Scientist: A phenylalanine on one of the target's strands sits against a histidine, a tryptophan and a proline of our starting nanobody. The target is a collagen triple helix repeat-containing protein from Bacillaceae.

Target sequence: MSDSHGSKGSKGSKGSKGSKGSEDCCNCVEGMAEKLEQFKGFYAYIYEEGNKALAQGAIRNVKDNSVLHLERVTKTVFLPGGGLFSNVFTDLYISICSITEFAPLFPVDSVSAEEITNMQNEMQKKLNETRVR

Starting nanobody: QVQLVESGGGLVQAGGSLRLSCAASGFTFSSYTMHWYRQAPGKEREWVAAIRSDGSKTHYADSVKGRFTISRDNAKNTVYLQMNSLKPEDTAVYYCNVPMLSSSGILEQYWGQGTQVTVSA

Modelled complex:
């Protein structure tokens, strides 16, 4: 993250135009926040830090253009050496600055809470059986 | 292995109707919510409709509400999409979909091959 002084590749993108290198991280966060807002209520994949982590959950809220609130979350961290660690959360808050991409899937209400919970429980059971904890 | 096979697509004039079918196998169909997506040329794939595993609830994208009806027959492992009052903007490849948890813990989406729907003005 070289947002302290972006000379190129980091430009203002907030409808007001003009560019300032020192605001490059803030501008890309606003763009991501606006896109995430369009998909409130969707279950989505949220990739962080160059695919070091994947959060799968429902987009609940975007706070102050900086924090994504997910619900019904499964988060997988991909470890060096090829291992992984996953956990489930009722609520998870993610810095939007860490998000590299997301993919909306379907409205979360289109799938029952029980169905989502069953998928999450099966994943946690598999992880308890196969990983170091 | 999960298989989804769509059928029923075709060419229809605006205002017409089509009924799509998706035959499913390789999983316990009655335990899963089924979805329809569509993808128009040059556009991203978009979610269209869903029906709960027991058929008790349906959900629709705003662009199709009131015109499309999703239904299922768990005895035949088949999900349907009745499309009425079709418009040229409904032209797309329609895909049947089921999300399932992979062995790695990542939700995977399984897709059929798609069926083409073309609505002429």
């Amino acid at each position: 993250m070289s947002d302290s002084h972006g000379s190129k590749g980091s430009k203002g993108s907030k409808g007001s135009k003009g560019s300032k290198g020192s605001e490059d991280c803030c501008n890309c966060v606003e763009g991501m926040a606006e896109k995430l807002e369009q998909f409130k209520g969707f279950y989505a994949y949220i990739y962080e830090e160059g695919n070091k982590a994947l959060a799968q959950g429902a987009i609940r809220n975007v706070k102050d253009n900086s924090v994504l609130h997910l619900e019904r979350v499964t988060k997988t961290v991909f470890l060096p050496g090829g291992g992984l660690f996953s956990n489930v959360f009722t609520d998870l808050y993610i810095s939007i600055c860490s998000i590299t991409e997301f993919a909306p899937l379907f409205p979360v209400d289109s799938v029952s809470a029980e169905e989502i919970t069953n998928m999450q429980n099966e994943m946690q059971k598999k992880l308890n059986e196969t990983r170091v904890r | 292995q999960v298989q989804l096979v769509e059928s029923g697509g075709g060419l229809v004039q605006a205002g017409g109707s089509l009924r799509l079918s998706c035959a499913a196998s390789g999983f316990t169909f009655s335990s899963y919510t089924m979805h329809w997506y569509r993808q128009a040329p040059g556009k991203e794939r978009e979610w269209v409709a869903a029906i709960r595993s027991d058929g008790s609830k349906t959900h629709y994208a705003d662009s199709v509400k009131g015109r499309f009806t999703i239904s299922r027959d768990n005895a035949k492992n088949t999900v349907y999409l009745q499309m009425n009052s079709l418009k040229p903007e409904d032209t797309a490849v329609y895909y049947c979909n089921v999300p399932m948890l992979s062995s790695s813990g990542i939700l995977e989406q399984y897709w059929g091959q798609g069926t083409q729907v073309t609505v002429s003005a």

Colleague: That is the target's Phe106, on a site where strands meet helices. Numbering is sequential along each chain, with no antibody scheme. All the structures and binding outcomes here are computed, and none is an experimental measurement.

Scientist: Each round alters the nanobody and is compared with the baseline, the best design so far. What does leucine 107 to tyrosine do in CDR3?

Colleague: It makes a much poorer predicted binder. Leu107 rests against the target's Tyr43, Tyr45 and Phe106, and its backbone hydrogen-bonds to Tyr45 and Gln56. With tyrosine, the model finds no reliable binding arrangement, perhaps because the larger, hydroxyl-bearing ring fits poorly here.

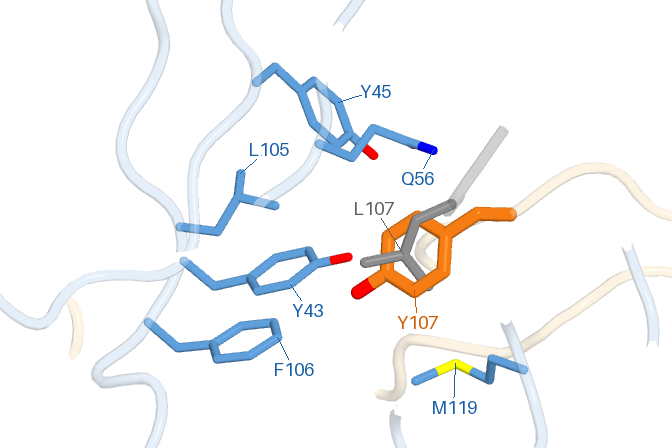
Leucine 107 to tyrosine, overlaid on the earlier pose near Tyr43, Tyr45 and Phe106, with the old side chain gray, the new one orange and target residues blue. Throughout, dashed lines are the polar contacts of just the one model drawn; only those that persist from model to model count as bonds in the text.

Scientist: What about alanine 50 to serine, proline 99 to lysine and glycine 105 to aspartate?

Colleague: That variant is far less likely to bind, by the model. Originally, Ala50 touches the target's Ser110, Pro99 meets Phe106, and the Gly105 backbone bonds to Gln56. The variant has no dependable placement. Burying lysine's charge beside Phe106 could be costly, but the three effects can't be separated.

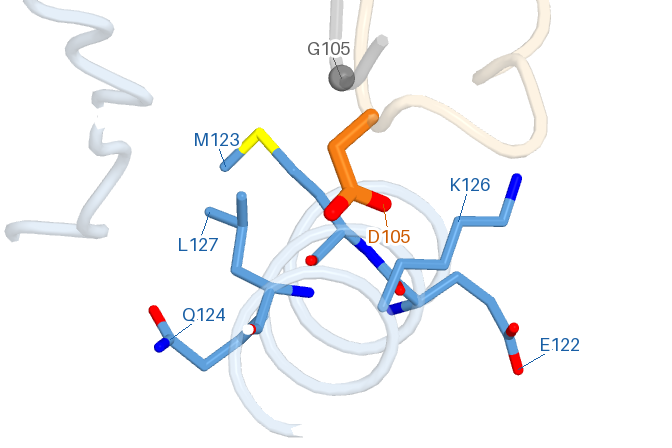
Glycine 105 to aspartate, overlaid on the earlier pose near the target's Glu122, Met123 and Lys126.

Scientist: And tyrosine 32 to valine, methionine 100 to leucine and leucine 101 to methionine?

Colleague: This is a better predicted binder and becomes the baseline. Leu101 touched the target's Met119, while the longer, flexible Met101 also reaches Met123. Position 32 still only grazes Glu115, and position 100 makes no lasting contact. Wider coverage of the helix may help, though no replacement is tested alone.

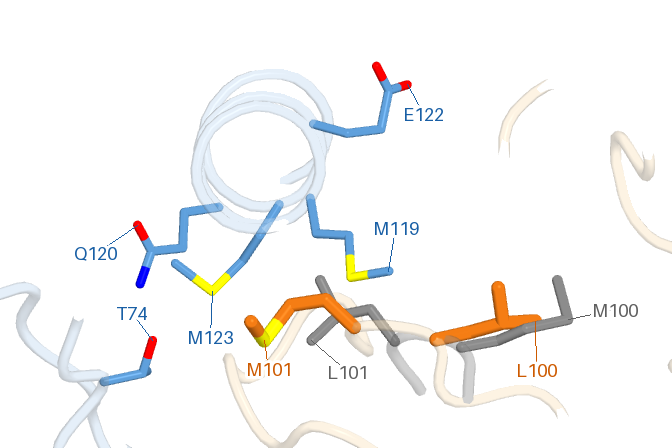
Leucine 101 to methionine and methionine 100 to leucine, with the target's Met119 and Met123.

Scientist: Suppose we take methionine 101 to glutamate, serine 103 to lysine and isoleucine 106 to serine.

Colleague: The result is predicted to bind much worse. Met101 covered two target methionines, Ile106 lay against Leu54 and Phe78, and Ser103 skimmed Lys126. No convincing complex emerges. Lost hydrophobic packing or repulsion between the lysines might each contribute.

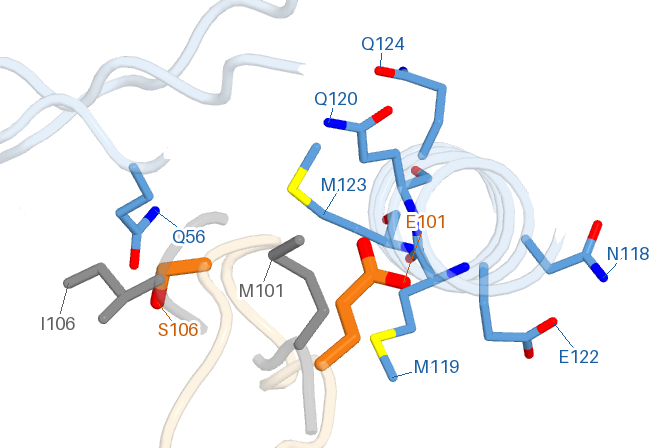
Methionine 101 to glutamate and isoleucine 106 to serine, overlaid on the earlier pose near the target's Gln56, Met119 and Met123.

Scientist: How does glycine 105 to phenylalanine fare?

Colleague: It is predicted to be beneficial, and it is carried forward. Glycine offered only a backbone hydrogen bond to the target's Gln56. The ring instead lies along Gln120, Met123, Gln124 and Leu127, and the binder's Met101 picks up Gln120. Burying that helical surface probably outweighs the lost bond.

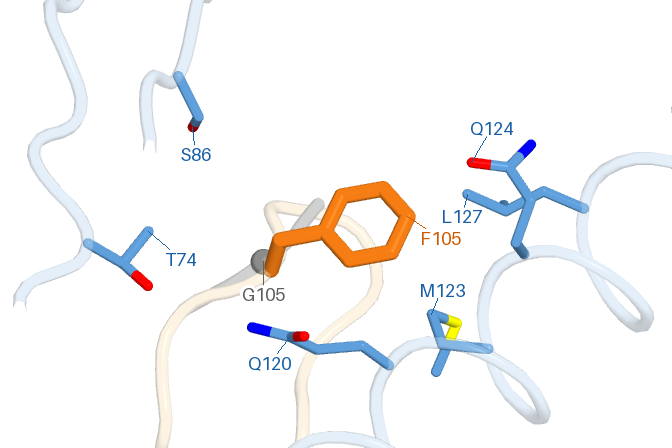
Glycine 105 to phenylalanine, with the target's Gln120, Met123, Gln124 and Leu127.

Scientist: Then serine 31 to phenylalanine, serine 103 to aspartate and phenylalanine 105 to isoleucine?

Colleague: That is expected to be a much weaker binder. Ile105 reaches just the target's Met123 and Lys126, a smaller patch than the ring covered. Phe31 and Asp103 hardly engage, and the binder's Arg52 and Met101 each lose some packing. Reduced helix coverage is one possible cause.

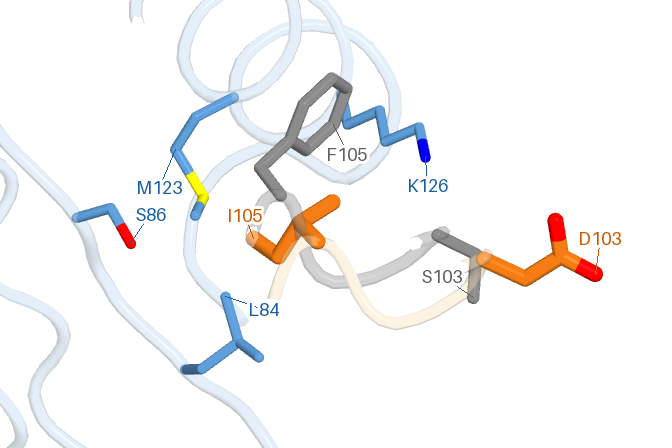
Phenylalanine 105 to isoleucine and serine 103 to aspartate near the target's Met123 and Lys126, with the old binder overlaid on the new pose.

Scientist: What happens with phenylalanine 105 to tyrosine, leucine 107 to tryptophan and glutamate 108 to isoleucine?

Colleague: They are predicted to be strongly deleterious together. Glu108 only brushed the target's Tyr45, but Phe105 covered the helix and Leu107 nestled among Tyr43, Phe106 and Met119. The variant's position is uncertain. Tryptophan may be too bulky there, echoing tyrosine at 107.

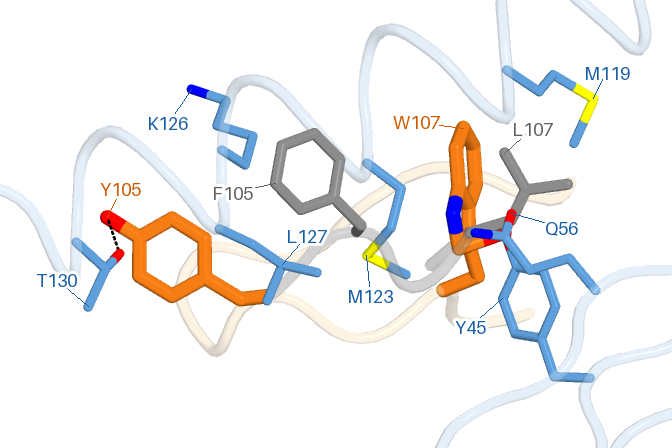
Leucine 107 to tryptophan and phenylalanine 105 to tyrosine, with the target's Tyr45, Met119, Met123 and Leu127.

Scientist: And valine 32 to tyrosine, methionine 101 to glutamate and phenylalanine 105 to glycine?

Colleague: The combination is predicted to be neutral, so the baseline stays. The ring's helix contacts give way to a backbone bond with the target's Thr76. However, Tyr32 settles on Met119, and Glu101 spans Met119, Glu122, Met123 and the oppositely charged Lys126. Gains may offset losses, and glutamate at 101 is tolerated in this setting.

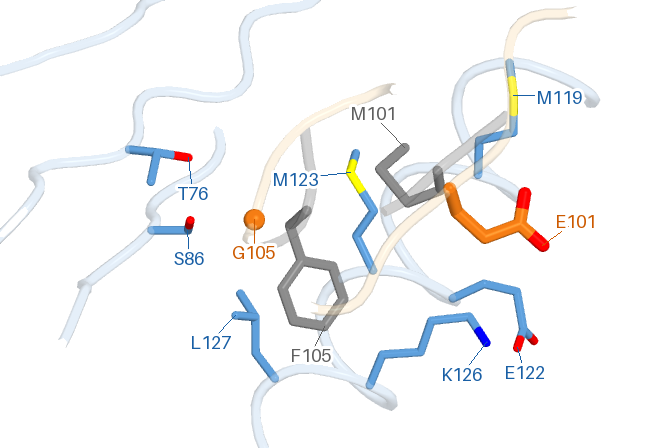
Phenylalanine 105 to glycine and methionine 101 to glutamate, with the target's Thr76, Met123 and Lys126.

Scientist: What of histidine 35 to tyrosine, arginine 52 to glutamate and serine 102 to tyrosine?

Colleague: The model makes this far less likely to bind. His35 sat against the target's Phe106, Arg52 hydrogen-bonded to the backbone of Asp109 and Ser110, and Ser102 scarcely met Met123. No trustworthy pose remains. Glutamate cannot donate arginine's bonds and might repel Asp109, although either tyrosine could also interfere.

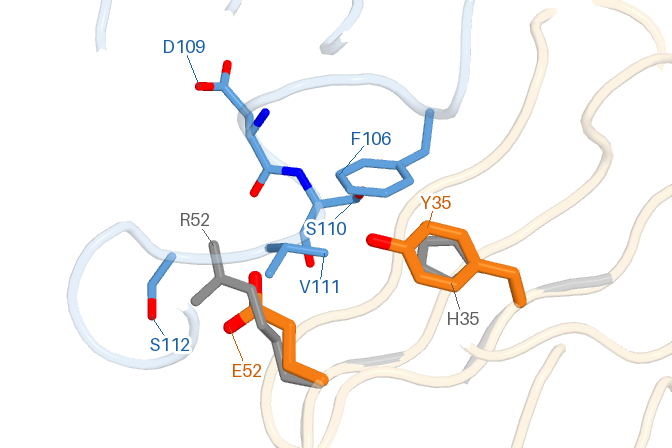
Arginine 52 to glutamate and histidine 35 to tyrosine, overlaid on the earlier pose near the target's Phe106, Asp109 and Ser110.

Scientist: How about valine 32 to tyrosine, phenylalanine 105 to glycine and glutamine 109 to asparagine?

Colleague: It is a much poorer predicted binder. Tyr32 gains the target's Glu115 and Met119, but Gly105 gives up the ring's helix packing, the shorter Asn109 hardly reaches the target's Leu105, and the binder's Leu107 loses Phe106. The neutral variant shared the first two replacements, which points to shortening Gln109 or lacking Glu101.

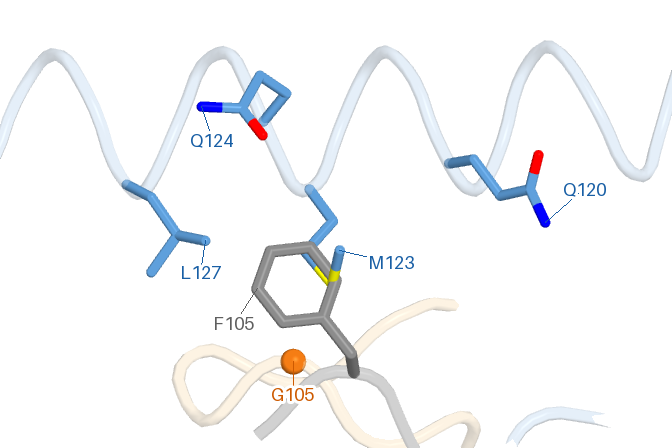
Phenylalanine 105 to glycine, with the target's Gln120, Met123, Gln124 and Leu127.

Scientist: And leucine 107 to phenylalanine by itself?

Colleague: It is predicted to bind much worse. The ring keeps leucine's contacts and adds the target's Ile116, while the binder's Ile106 comes off Phe78. The contacts don't readily explain so large a drop, though the ring may strain the loop in this setting.

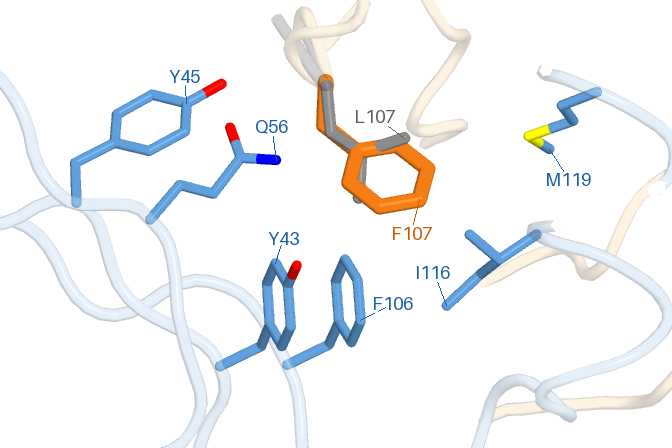
Leucine 107 to phenylalanine, with the target's Tyr43, Phe106, Ile116 and Met119.

Scientist: What does alanine 50 to glycine do in CDR2?

Colleague: We get a much weaker expected binder. Alanine only grazed the target's Ser110, yet without it Arg52 loses Ser110 and Thr33 loses its backbone bond to Glu115. New hydrogen bonds from the binder's Thr28 and Ser53 apparently don't compensate. The methyl group may help position its neighbours.

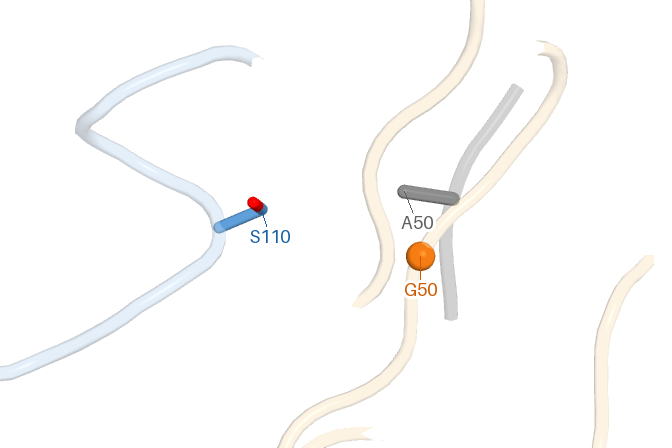
Alanine 50 to glycine, beside the target's Ser110.

Scientist: Now valine 32 to tyrosine, proline 99 to leucine and leucine 107 to phenylalanine?

Colleague: This is more likely to bind, by the model, and becomes the baseline. Tyr32 rests on the target's Met119, and Leu99 adds Tyr43 and Met119 to proline's contact with Phe106. Phe107 keeps its backbone bonds but leaves Tyr43 and Phe106 for Gln56, Thr74, Gln120 and Met123, still touching Met119. The binder's Met101 shifts toward Glu122 and Lys126. Since Phe107 alone was unfavorable, its value seems to depend on its partners, perhaps with Leu99 filling the space it vacates.

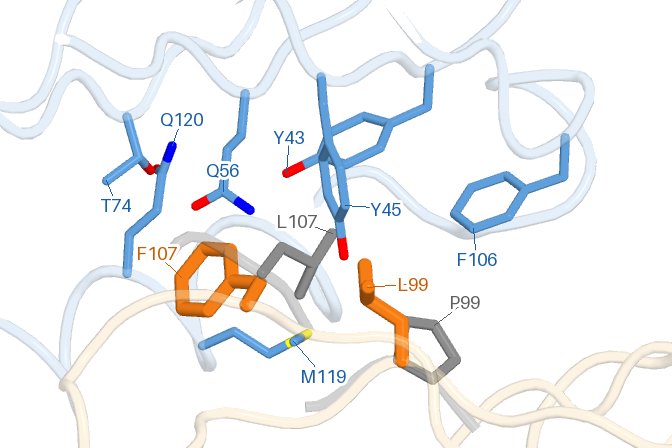
Leucine 107 to phenylalanine and proline 99 to leucine, with the target's Tyr43, Thr74, Phe106 and Met119.

Scientist: What about alanine 50 to proline, leucine 99 to lysine and phenylalanine 107 to glutamate?

Colleague: The set is predicted to be strongly deleterious, with no credible docking. Two charges replace side chains that lay against the target's aromatics and methionines, where shedding water would probably be costly. Proline could also distort the binder's strand near the target's Ser110.

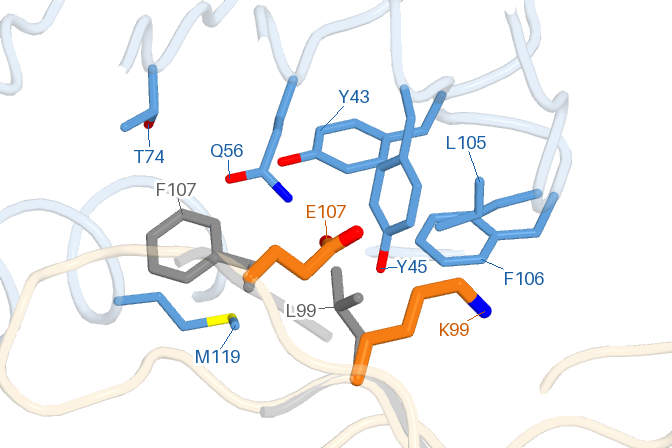
Phenylalanine 107 to glutamate and leucine 99 to lysine, overlaid on the earlier pose near the target's Tyr43, Phe106 and Met119.

Scientist: And tyrosine 32 to glutamate?

Colleague: That is predicted to bind far worse. Packing on the target's Met119 disappears, the new carboxylate sits near Glu115, and the binder's Phe107 loses Met123. Valine was tolerated here with little contact, so repulsion is the likelier explanation.

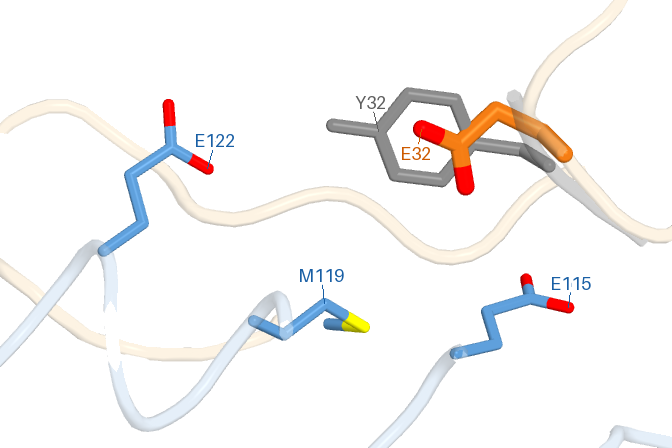
Tyrosine 32 to glutamate, with the target's Glu115, Met119 and Glu122.

Scientist: How does leucine 99 to phenylalanine do?

Colleague: It is predicted to bind about as well, and leucine stays. The ring retains the target's Tyr43, Phe106 and Met119 and adds Tyr45 and Leu105. There seems to be room for it, but extra contacts bring no clear gain.

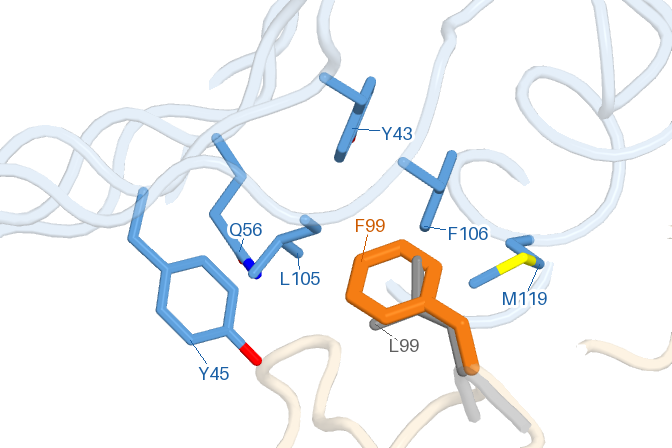
Leucine 99 to phenylalanine, with the target's Tyr43, Tyr45, Leu105, Phe106 and Met119.

Scientist: And tyrosine 32 to phenylalanine?

Colleague: The replacement is predicted to be neutral, so tyrosine remains. Either ring lies on the target's Met119, suggesting the hydroxyl contributes little.

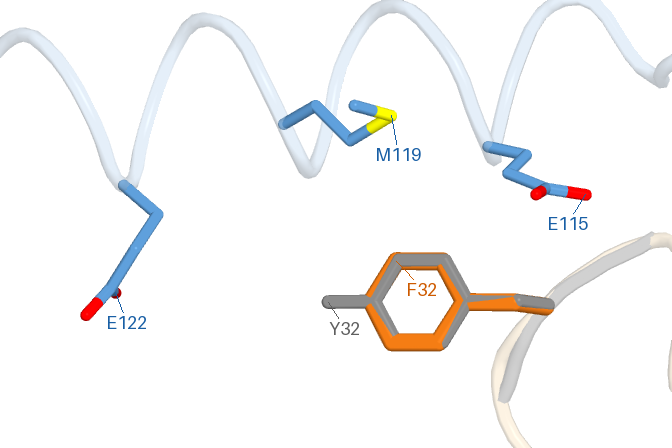
Tyrosine 32 to phenylalanine, with the target's Glu115, Met119 and Glu122.

Scientist: Which design comes out best overall?

Colleague: The one with Leu99, Leu100, Met101, Phe105 and Phe107, and its original Tyr32 restored. It is a far better predicted binder than the start, with a confidently modelled interface.

Final nanobody: QVQLVESGGGLVQAGGSLRLSCAASGFTFSSYTMHWYRQAPGKEREWVAAIRSDGSKTHYADSVKGRFTISRDNAKNTVYLQMNSLKPEDTAVYYCNVLLMSSSFIFEQYWGQGTQVTVSA

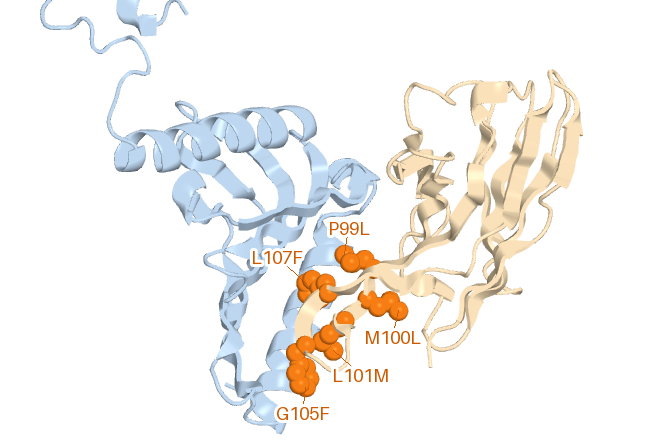
The whole final complex, with the target pale blue, the binder pale orange and side chains that differ from the start as orange spheres.

Scientist: So what does this target want from a binder?

Colleague: The predictions favor hydrophobic CDR3 side chains spanning its strands and helix. Leucine or phenylalanine at 99 covers the target's Tyr43, Phe106 and Met119. Met101 and Phe105 follow the helix from Glu122 to Thr130, and Ile106 meets Phe78. Position 107 bonds through its backbone to Tyr45 and Gln56, with phenylalanine favored there only alongside Leu99 and Tyr32.

Around that core, the favored design has an aromatic ring at 32 and keeps Ala50. Its His35 and Trp47 sit on the target's Phe106, its Tyr37 and Gln109 meet Leu105, its Thr33 bonds to Glu115, and its Arg52 and His59 bond to the Asp109 backbone. The predictions argue against an acid at 32, glycine at 50 and tyrosine at 107. On the weaker evidence of combined replacements, they also discourage charges at 99 or 107, tryptophan at 107, an acid at 52 and shortening Ile106 or Gln109.